The target was a DUF433 domain-containing protein from cyanobacteria (Cyanophyceae), and the sequence used may represent just one domain of it. The binder was a nanobody of 117 residues. All structures and binding effects described here were computed, not measured.

Target sequence: MCQPESSFHFPDRQAMNMTLDELRTHLLALTPAEKTEIVHLLVQSLGNSWPGIEKVSGVVGGDACLVGTRIPVWDLVQYRHLGASDAKILEAYPQLTATHLAQAWSYAEAHPEEIQRAIEQNEAA

Starting nanobody: QVQLVESGGGLVQPGGSLRLSCAASRSIDGVEIMGWYRQAPGKERESVASHILGTITNYADSVKGRFTISRDNAKNTVYLQMNSLKPEDTAVYYCTTRDRYERGRSWGQGTQVTVSS

Modelled complex:
Amino acid sequence: MCQPESSFHFPDRQAMNMTLDELRTHLLALTPAEKTEIVHLLVQSLGNSWPGIEKVSGVVGGDACLVGTRIPVWDLVQYRHLGASDAKILEAYPQLTATHLAQAWSYAEAHPEEIQRAIEQNEAA
Amino acid sequence: QVQLVESGGGLVQPGGSLRLSCAASRSIDGVEIMGWYRQAPGKERESVASHILGTITNYADSVKGRFTISRDNAKNTVYLQMNSLKPEDTAVYYCTTRDRYERGRSWGQGTQVTVSS
């Protein structure tokens, strides 16, 4: 109907099931300004969804969790603050690997205020 | 929601002992942080002891060596053994717990501990 307010436009096709290679071709054809906008959107999206981390509505209030689990990153950080080693955490969560913990720690290092806020909100609850 | 009921509070002389109990209304399997907080009149609520991941304990500096937290999963109960009590330990003691898969905490109603001559 009306043109979008944005400065770029993707094809108006319904249910595009594109491969990454096909999408790459479209992305590389964008103007520099359009690429900048896409990079911003992707970084913003990844800032809340790092590898191994997801935020899912209805799962632990939408808090950042290890993907496919209900284990929030802030909970793991709290255990560490209370003196738990990685080994002890892995014993308590047998479904987790050292890679899962490394992803959680990387996320927490990049989002220290989010994690601290979540811990504080849990303590006040 | 898990309901928590504290008991074992009372009046005790300095140097005495009390054992607080916290009974949970349902199974606490999967609950990862069990803890005791206390609040003295006119003070902020403070953490006293916590029991995490089945084996790790943490204590406030003011109670280390005197207080011991433990838990009995079969009885859905957590305990706080308080030895060598001091007037400074006078407070309402609250049990708290959080399931590792839940946001927020469950809190008991509190039990009064008074350490006085």

The site comprised a helical surface running from W74 to A92, loop residues including D63, R70 and Y93, and the target's C-terminal end around N122 and E123. Residues are numbered sequentially along each chain, without an antibody numbering scheme.

## Variant 1: CDR2 and position 100

The first variant changed L to I at position 53, I to H at 56, N to M at 58 and R to V at 100. Predicted binding was impaired, and the starting sequence remained the working design.

Binder L53 had rested against target Y79 and I89, and I56 against A84 and K88. Binder N58 and R100 had hydrogen-bonded to the target backbone at L82 and A92, respectively. Methionine and valine side chains cannot make those bonds, but the variant could not be placed reliably, and no single change could be blamed.

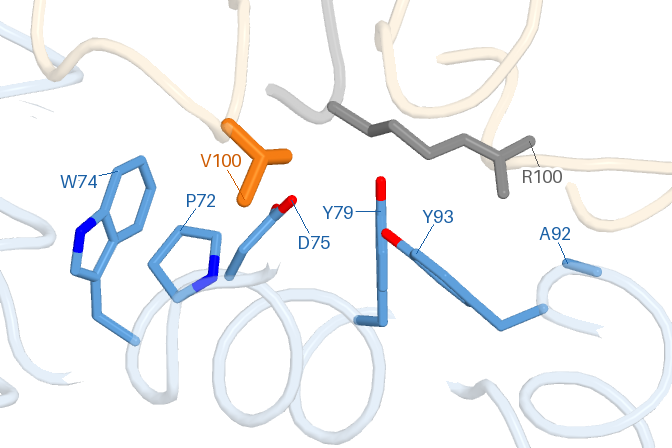
R to V at position 100, overlaid on the earlier design's pose near target A92 and Y93, with the old side chain gray, the new one orange and target residues blue. Each close-up shows one of several predicted models, with close polar atoms joined by dashes; the text follows the consensus of the predictions, so the two can differ.

## Variant 2: positions 98 and 105

In CDR3, R to L at position 98 was paired with R to Q at 105. The computed effect was reduced engagement of the target, and both were discarded.

Binder R98 had lain against target W74 and formed a salt bridge with D75, while R105 had formed one with E123. No dependable pose emerged. Removing positive charge opposite these acidic residues was a plausible cause, although the two changes were not separated.

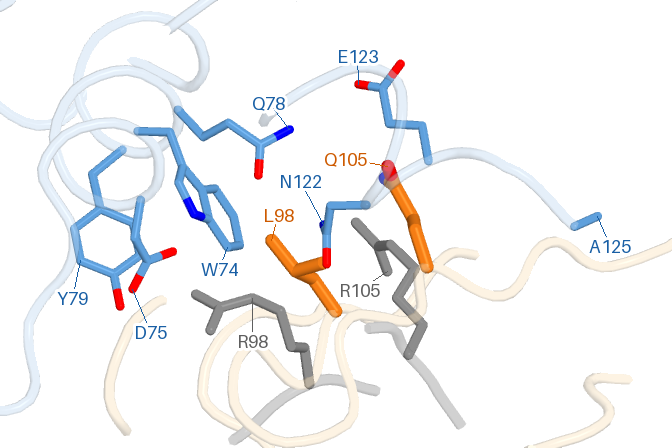
R to L at position 98 and R to Q at 105, with target W74, D75, N122 and E123.

## Variant 3: position 52

I to V at position 52 shortened a CDR2 side chain by one carbon. The variant was predicted to keep about the same affinity and was not adopted.

Valine touched target Y79 and L82 just as isoleucine had, suggesting that the extra carbon was dispensable. Elsewhere, binder Y101 gained a hydrogen bond to target Q95, and binder I56 lost contact with K88.

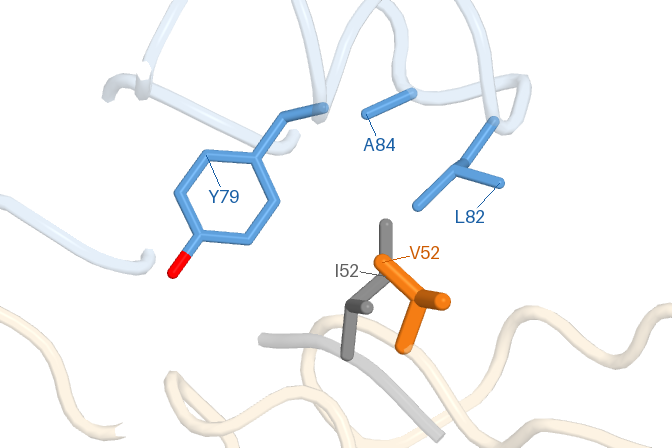
I to V at position 52, beside target Y79, L82 and A84.

## Variant 4: position 105

R to S at position 105 was made alone. In the model, it left the nanobody worse at binding, and arginine stayed.

Binder R105 had lain along target N122 and E123, pairing with the latter's charge. Serine is short and neutral, so losing that salt bridge may have mattered in this design. Its own contacts could not be established.

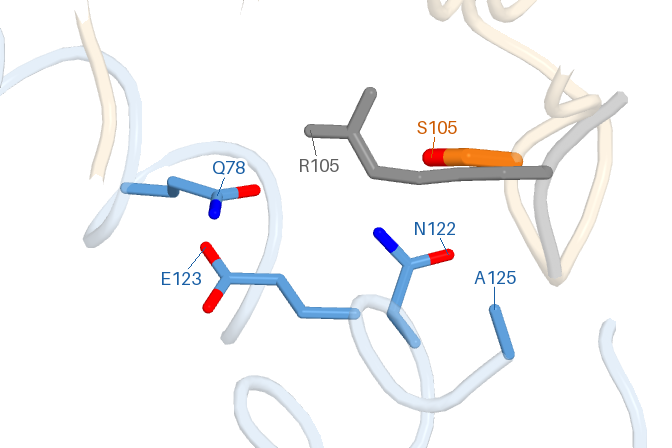
R to S at position 105, near target N122 and E123.

## Variant 5: position 32

With E to T at position 32, in CDR1, the binder was predicted to grip the target better. This became the working design.

The glutamate had made no lasting contact, whereas threonine both hydrogen-bonded to target Y79 and packed against it. A small side chain bearing a hydroxyl and a methyl group apparently suited this tyrosine. The gain came despite lost packing between binder I52, I56 and N58 and target Y79, K88 and L82, respectively.

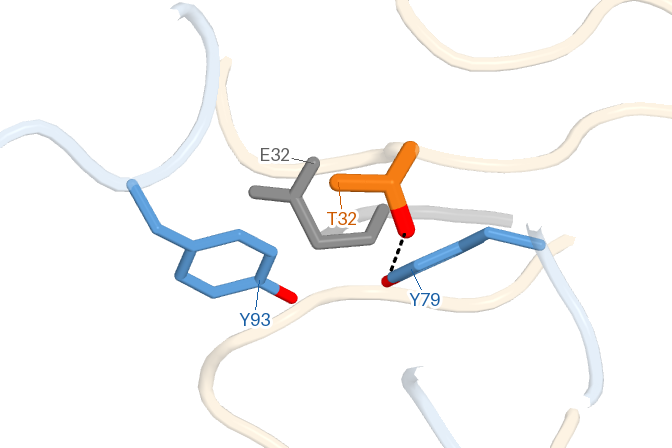
E to T at position 32, with target Y79 and Y93.

## Variant 6: position 100

Under R to E at position 100, predicted binding was severely impaired, and the change was rejected.

Binder R100 had hydrogen-bonded to the backbone of target A92. A charged glutamate cannot donate such a bond and would probably be unfavorable beside a backbone carbonyl. This remained an inference, since the variant's position on the target was uncertain.

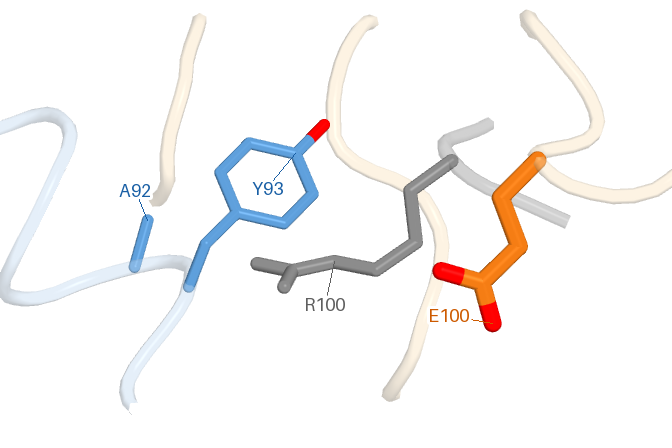
R to E at position 100, beside target A92 and Y93.

## Variant 7: CDR1 and position 55

This variant combined I to L at position 28, T to Y at 32, M to V at 34 and T to I at 55. Computed engagement fell sharply, and none was kept.

Binder I28 and M34 had no steady target contacts, while T32 had bonded to Y79 and T55 had touched K88. A bulky tyrosine might have crowded target Y79, but without a credible pose the other changes were equally open to suspicion.

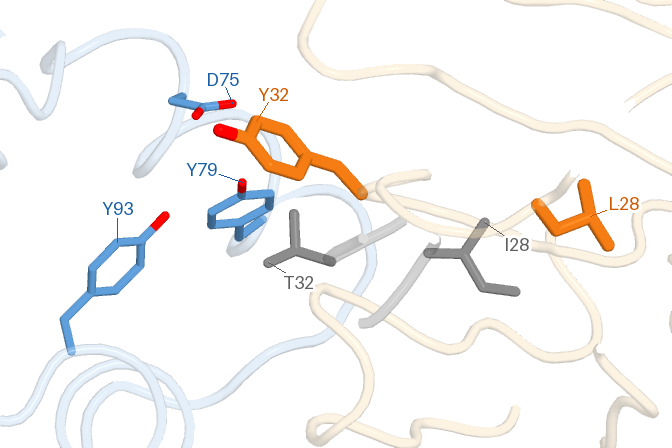
T to Y at position 32 and I to L at 28, with target D75, Y79 and Y93.

## Variant 8: position 100

The variant with R to S at position 100 was predicted to lose affinity and was set aside.

No reliable arrangement was found. Serine can donate a hydrogen bond but was probably too short to reach target A92. Its penalty was smaller than glutamate's, consistent with a cost for losing arginine and a further cost for introducing negative charge.

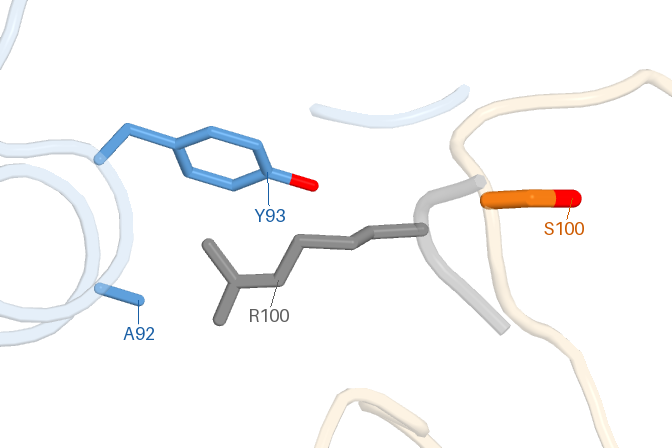
R to S at position 100, overlaid on the earlier design's pose beside target A92 and Y93.

## Variant 9: positions 53 and 55

L to F at position 53 accompanied T to S at 55. Together they appeared to make the modelled nanobody a better binder, and both entered the working design.

Binder L53 had touched target Y79 and I89, and the larger phenylalanine also reached A84, K88, A92 and Y93. Serine hydrogen-bonded to K88, where threonine had only packed, and binder I56 gained contact with G83. Broader packing, the new bond or both could have accounted for the gain.

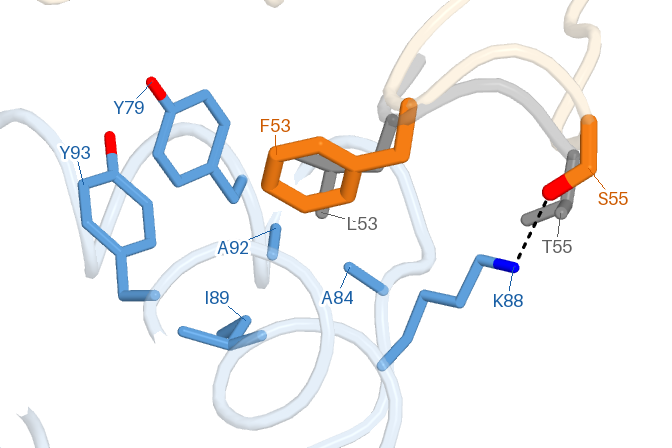
L to F at position 53 and T to S at 55, among target Y79, K88, I89, A92 and Y93.

## Variant 10: CDR2 and CDR3

The changes were S to R at position 50, F to R at 53, R to K at 98 and G to A at 104. The predicted grip was far weaker, so the working design stood.

Binder S50 had only grazed target L82, R98 had paired with D75, and the backbone of G104 had bonded to N122. Arginine at 53 brought positive charge to a largely nonpolar patch bordered by target K88. That was a plausible mismatch, but the pose was unresolved and the cause could not be isolated.

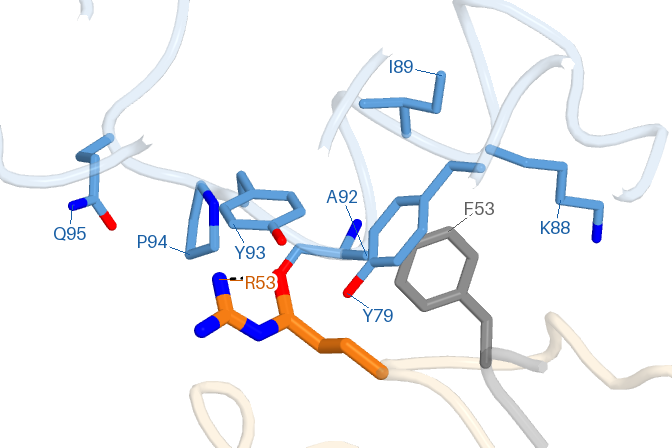
F to R at position 53, with target Y79, K88, I89, A92 and Y93.

## Variant 11: positions 32 and 53

With T to Y at position 32 and F to V at 53, computed binding was greatly impaired. Neither was retained.

Both original residues had contacted target Y79. Tyrosine may have been too large to reproduce threonine's bond, and valine too short to span the patch toward I89, although no trustworthy pose confirmed this. Tyrosine at 32 had now accompanied two large predicted losses, but never alone.

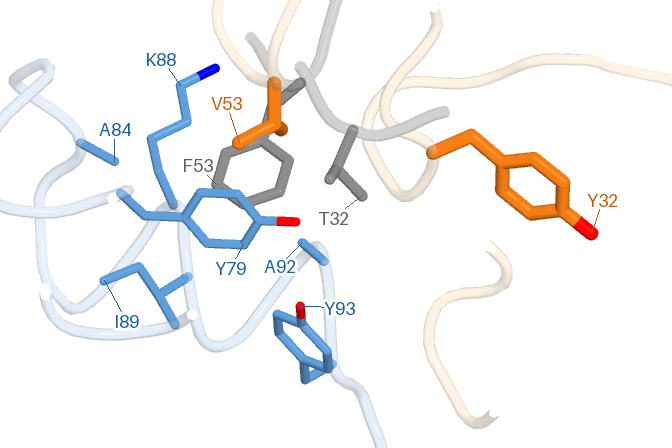
F to V at position 53 and T to Y at 32, around target Y79, I89 and Y93.

## Variant 12: positions 52 and 53

I to V at position 52 was combined with F to L at 53. Predicted engagement improved, and the pair was carried forward.

Valine preserved the contact with target L82. Leucine touched Y79, K88, I89 and A92 but gave up A84 and Y93, so the contacts did not explain the gain. Because valine at 52 had earlier made little difference alone, the result may have depended on leucine or on how these neighbors fitted alongside the retained S55.

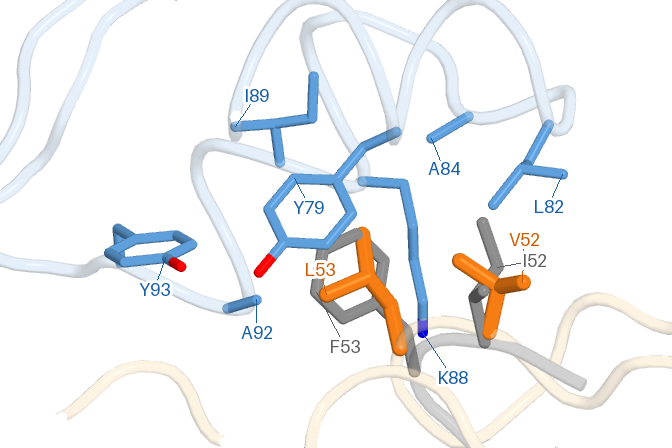
F to L at position 53 and I to V at 52, with target Y79, L82, K88, I89 and A92.

## Variant 13: CDR1 and CDR3

This variant carried T to P at position 32, I to A at 33, R to P at 98 and G to Q at 104. It was predicted to lose much of its affinity and was dropped.

The changes removed the hydroxyl bonding to target Y79, the bulk covering Q78, Y79 and L82, and the charge facing D75. Prolines and the loss of glycine could also have distorted the loops. No convincing complex was obtained to distinguish these effects.

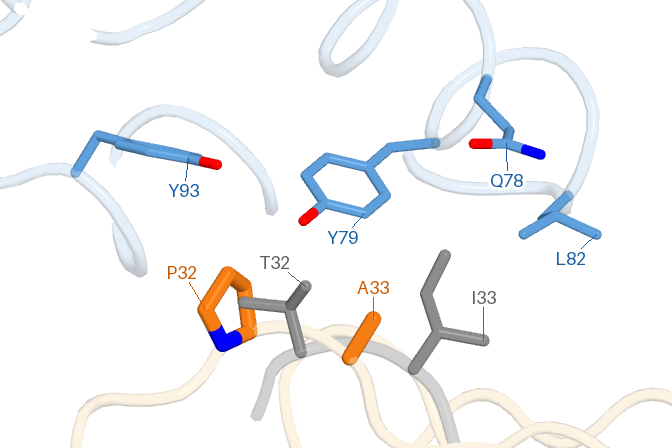
I to A at position 33 and T to P at 32, beside target Q78, Y79 and L82.

## Variant 14: position 103

R to T at position 103 left the binder worse at binding in the model, and arginine was kept.

Binder R103 had touched target V60 and N122 and formed a salt bridge with D63. Threonine retained only the V60 contact, and neighboring G104 lost its backbone bond to N122. The long, charged side chain thus seemed to help hold this stretch of CDR3 in place.

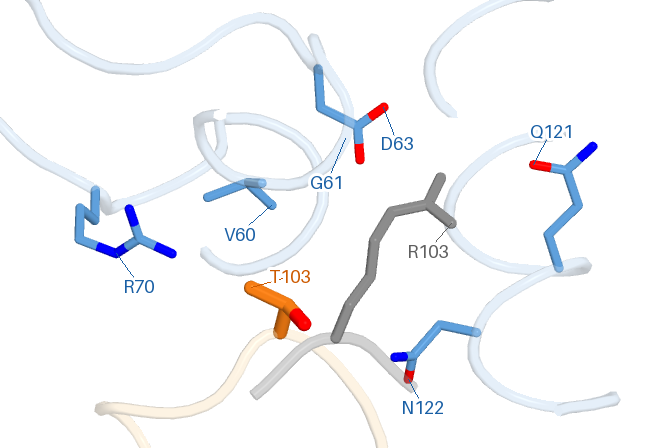
R to T at position 103, with target V60, D63 and N122.

## Variant 15: CDR1 and CDR3

G to D at position 30, M to L at 34, D to H at 99 and R to S at 105 were made together. The predicted grip strengthened, and all were adopted.

Positions 30, 34 and 99 made no persistent target contact before or after. Binder R105 by now only brushed the target, whereas S105 hydrogen-bonded to the backbone of N122, including through its own backbone, and packed against E123. Binder Y101 also gained a backbone bond to target R70 and packing against R70 and I71.

Serine at 105 had been unfavorable in the starting design, where arginine held a salt bridge. With that bridge already gone, replacement probably cost less, although the accompanying changes may have contributed by reshaping the loops.

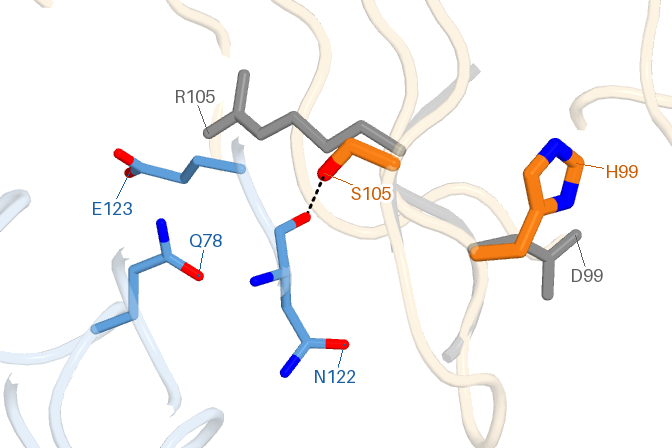
R to S at position 105 and D to H at 99, with target Q78, N122 and E123.

## The resulting design

Variant 15 was the best overall, with a confidently modelled interface and far better predicted binding than the start. It differed from the start at D30, T32, L34, V52, S55, H99 and S105.

Final nanobody: QVQLVESGGGLVQPGGSLRLSCAASRSIDDVTILGWYRQAPGKERESVASHVLGSITNYADSVKGRFTISRDNAKNTVYLQMNSLKPEDTAVYYCTTRHRYERGSSWGQGTQVTVSS

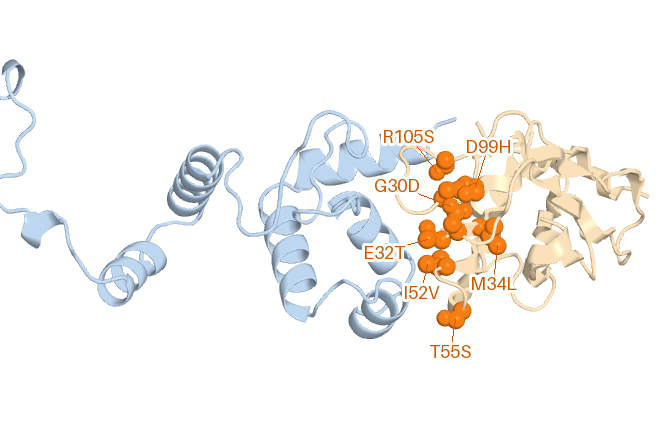
The final complex, with the target pale blue, the binder pale orange and side chains that differ from the start as orange spheres.

## What the target favored

On the helical surface, the predictions favored a small hydroxyl side chain at binder position 32 for target Y79, and serine at 55 for K88. Aliphatic residues at 33, 52, 53 and 56 covered the patch around Y79, L82, A84 and I89, while N58 bonded to the L82 backbone. Phenylalanine was also accommodated at 53, but its wider contacts did not ensure better predicted binding.

In CDR3, the predictions favored arginine at 100 for the A92 backbone and at 103 for D63, each supported by single changes. R98, facing W74 and D75, was replaced only in combinations, all unfavorable. Y101 lay against R70, I71 and Y93, and G104 and S105 bonded to N122, although serine was favored only in the later context.

The predictions argued most directly against an acidic residue at 100 and short side chains at 100 or 103. More tentatively, they disfavored tyrosine at 32, charged or beta-branched residues at 53, prolines at 32 and 98, and replacement of G104.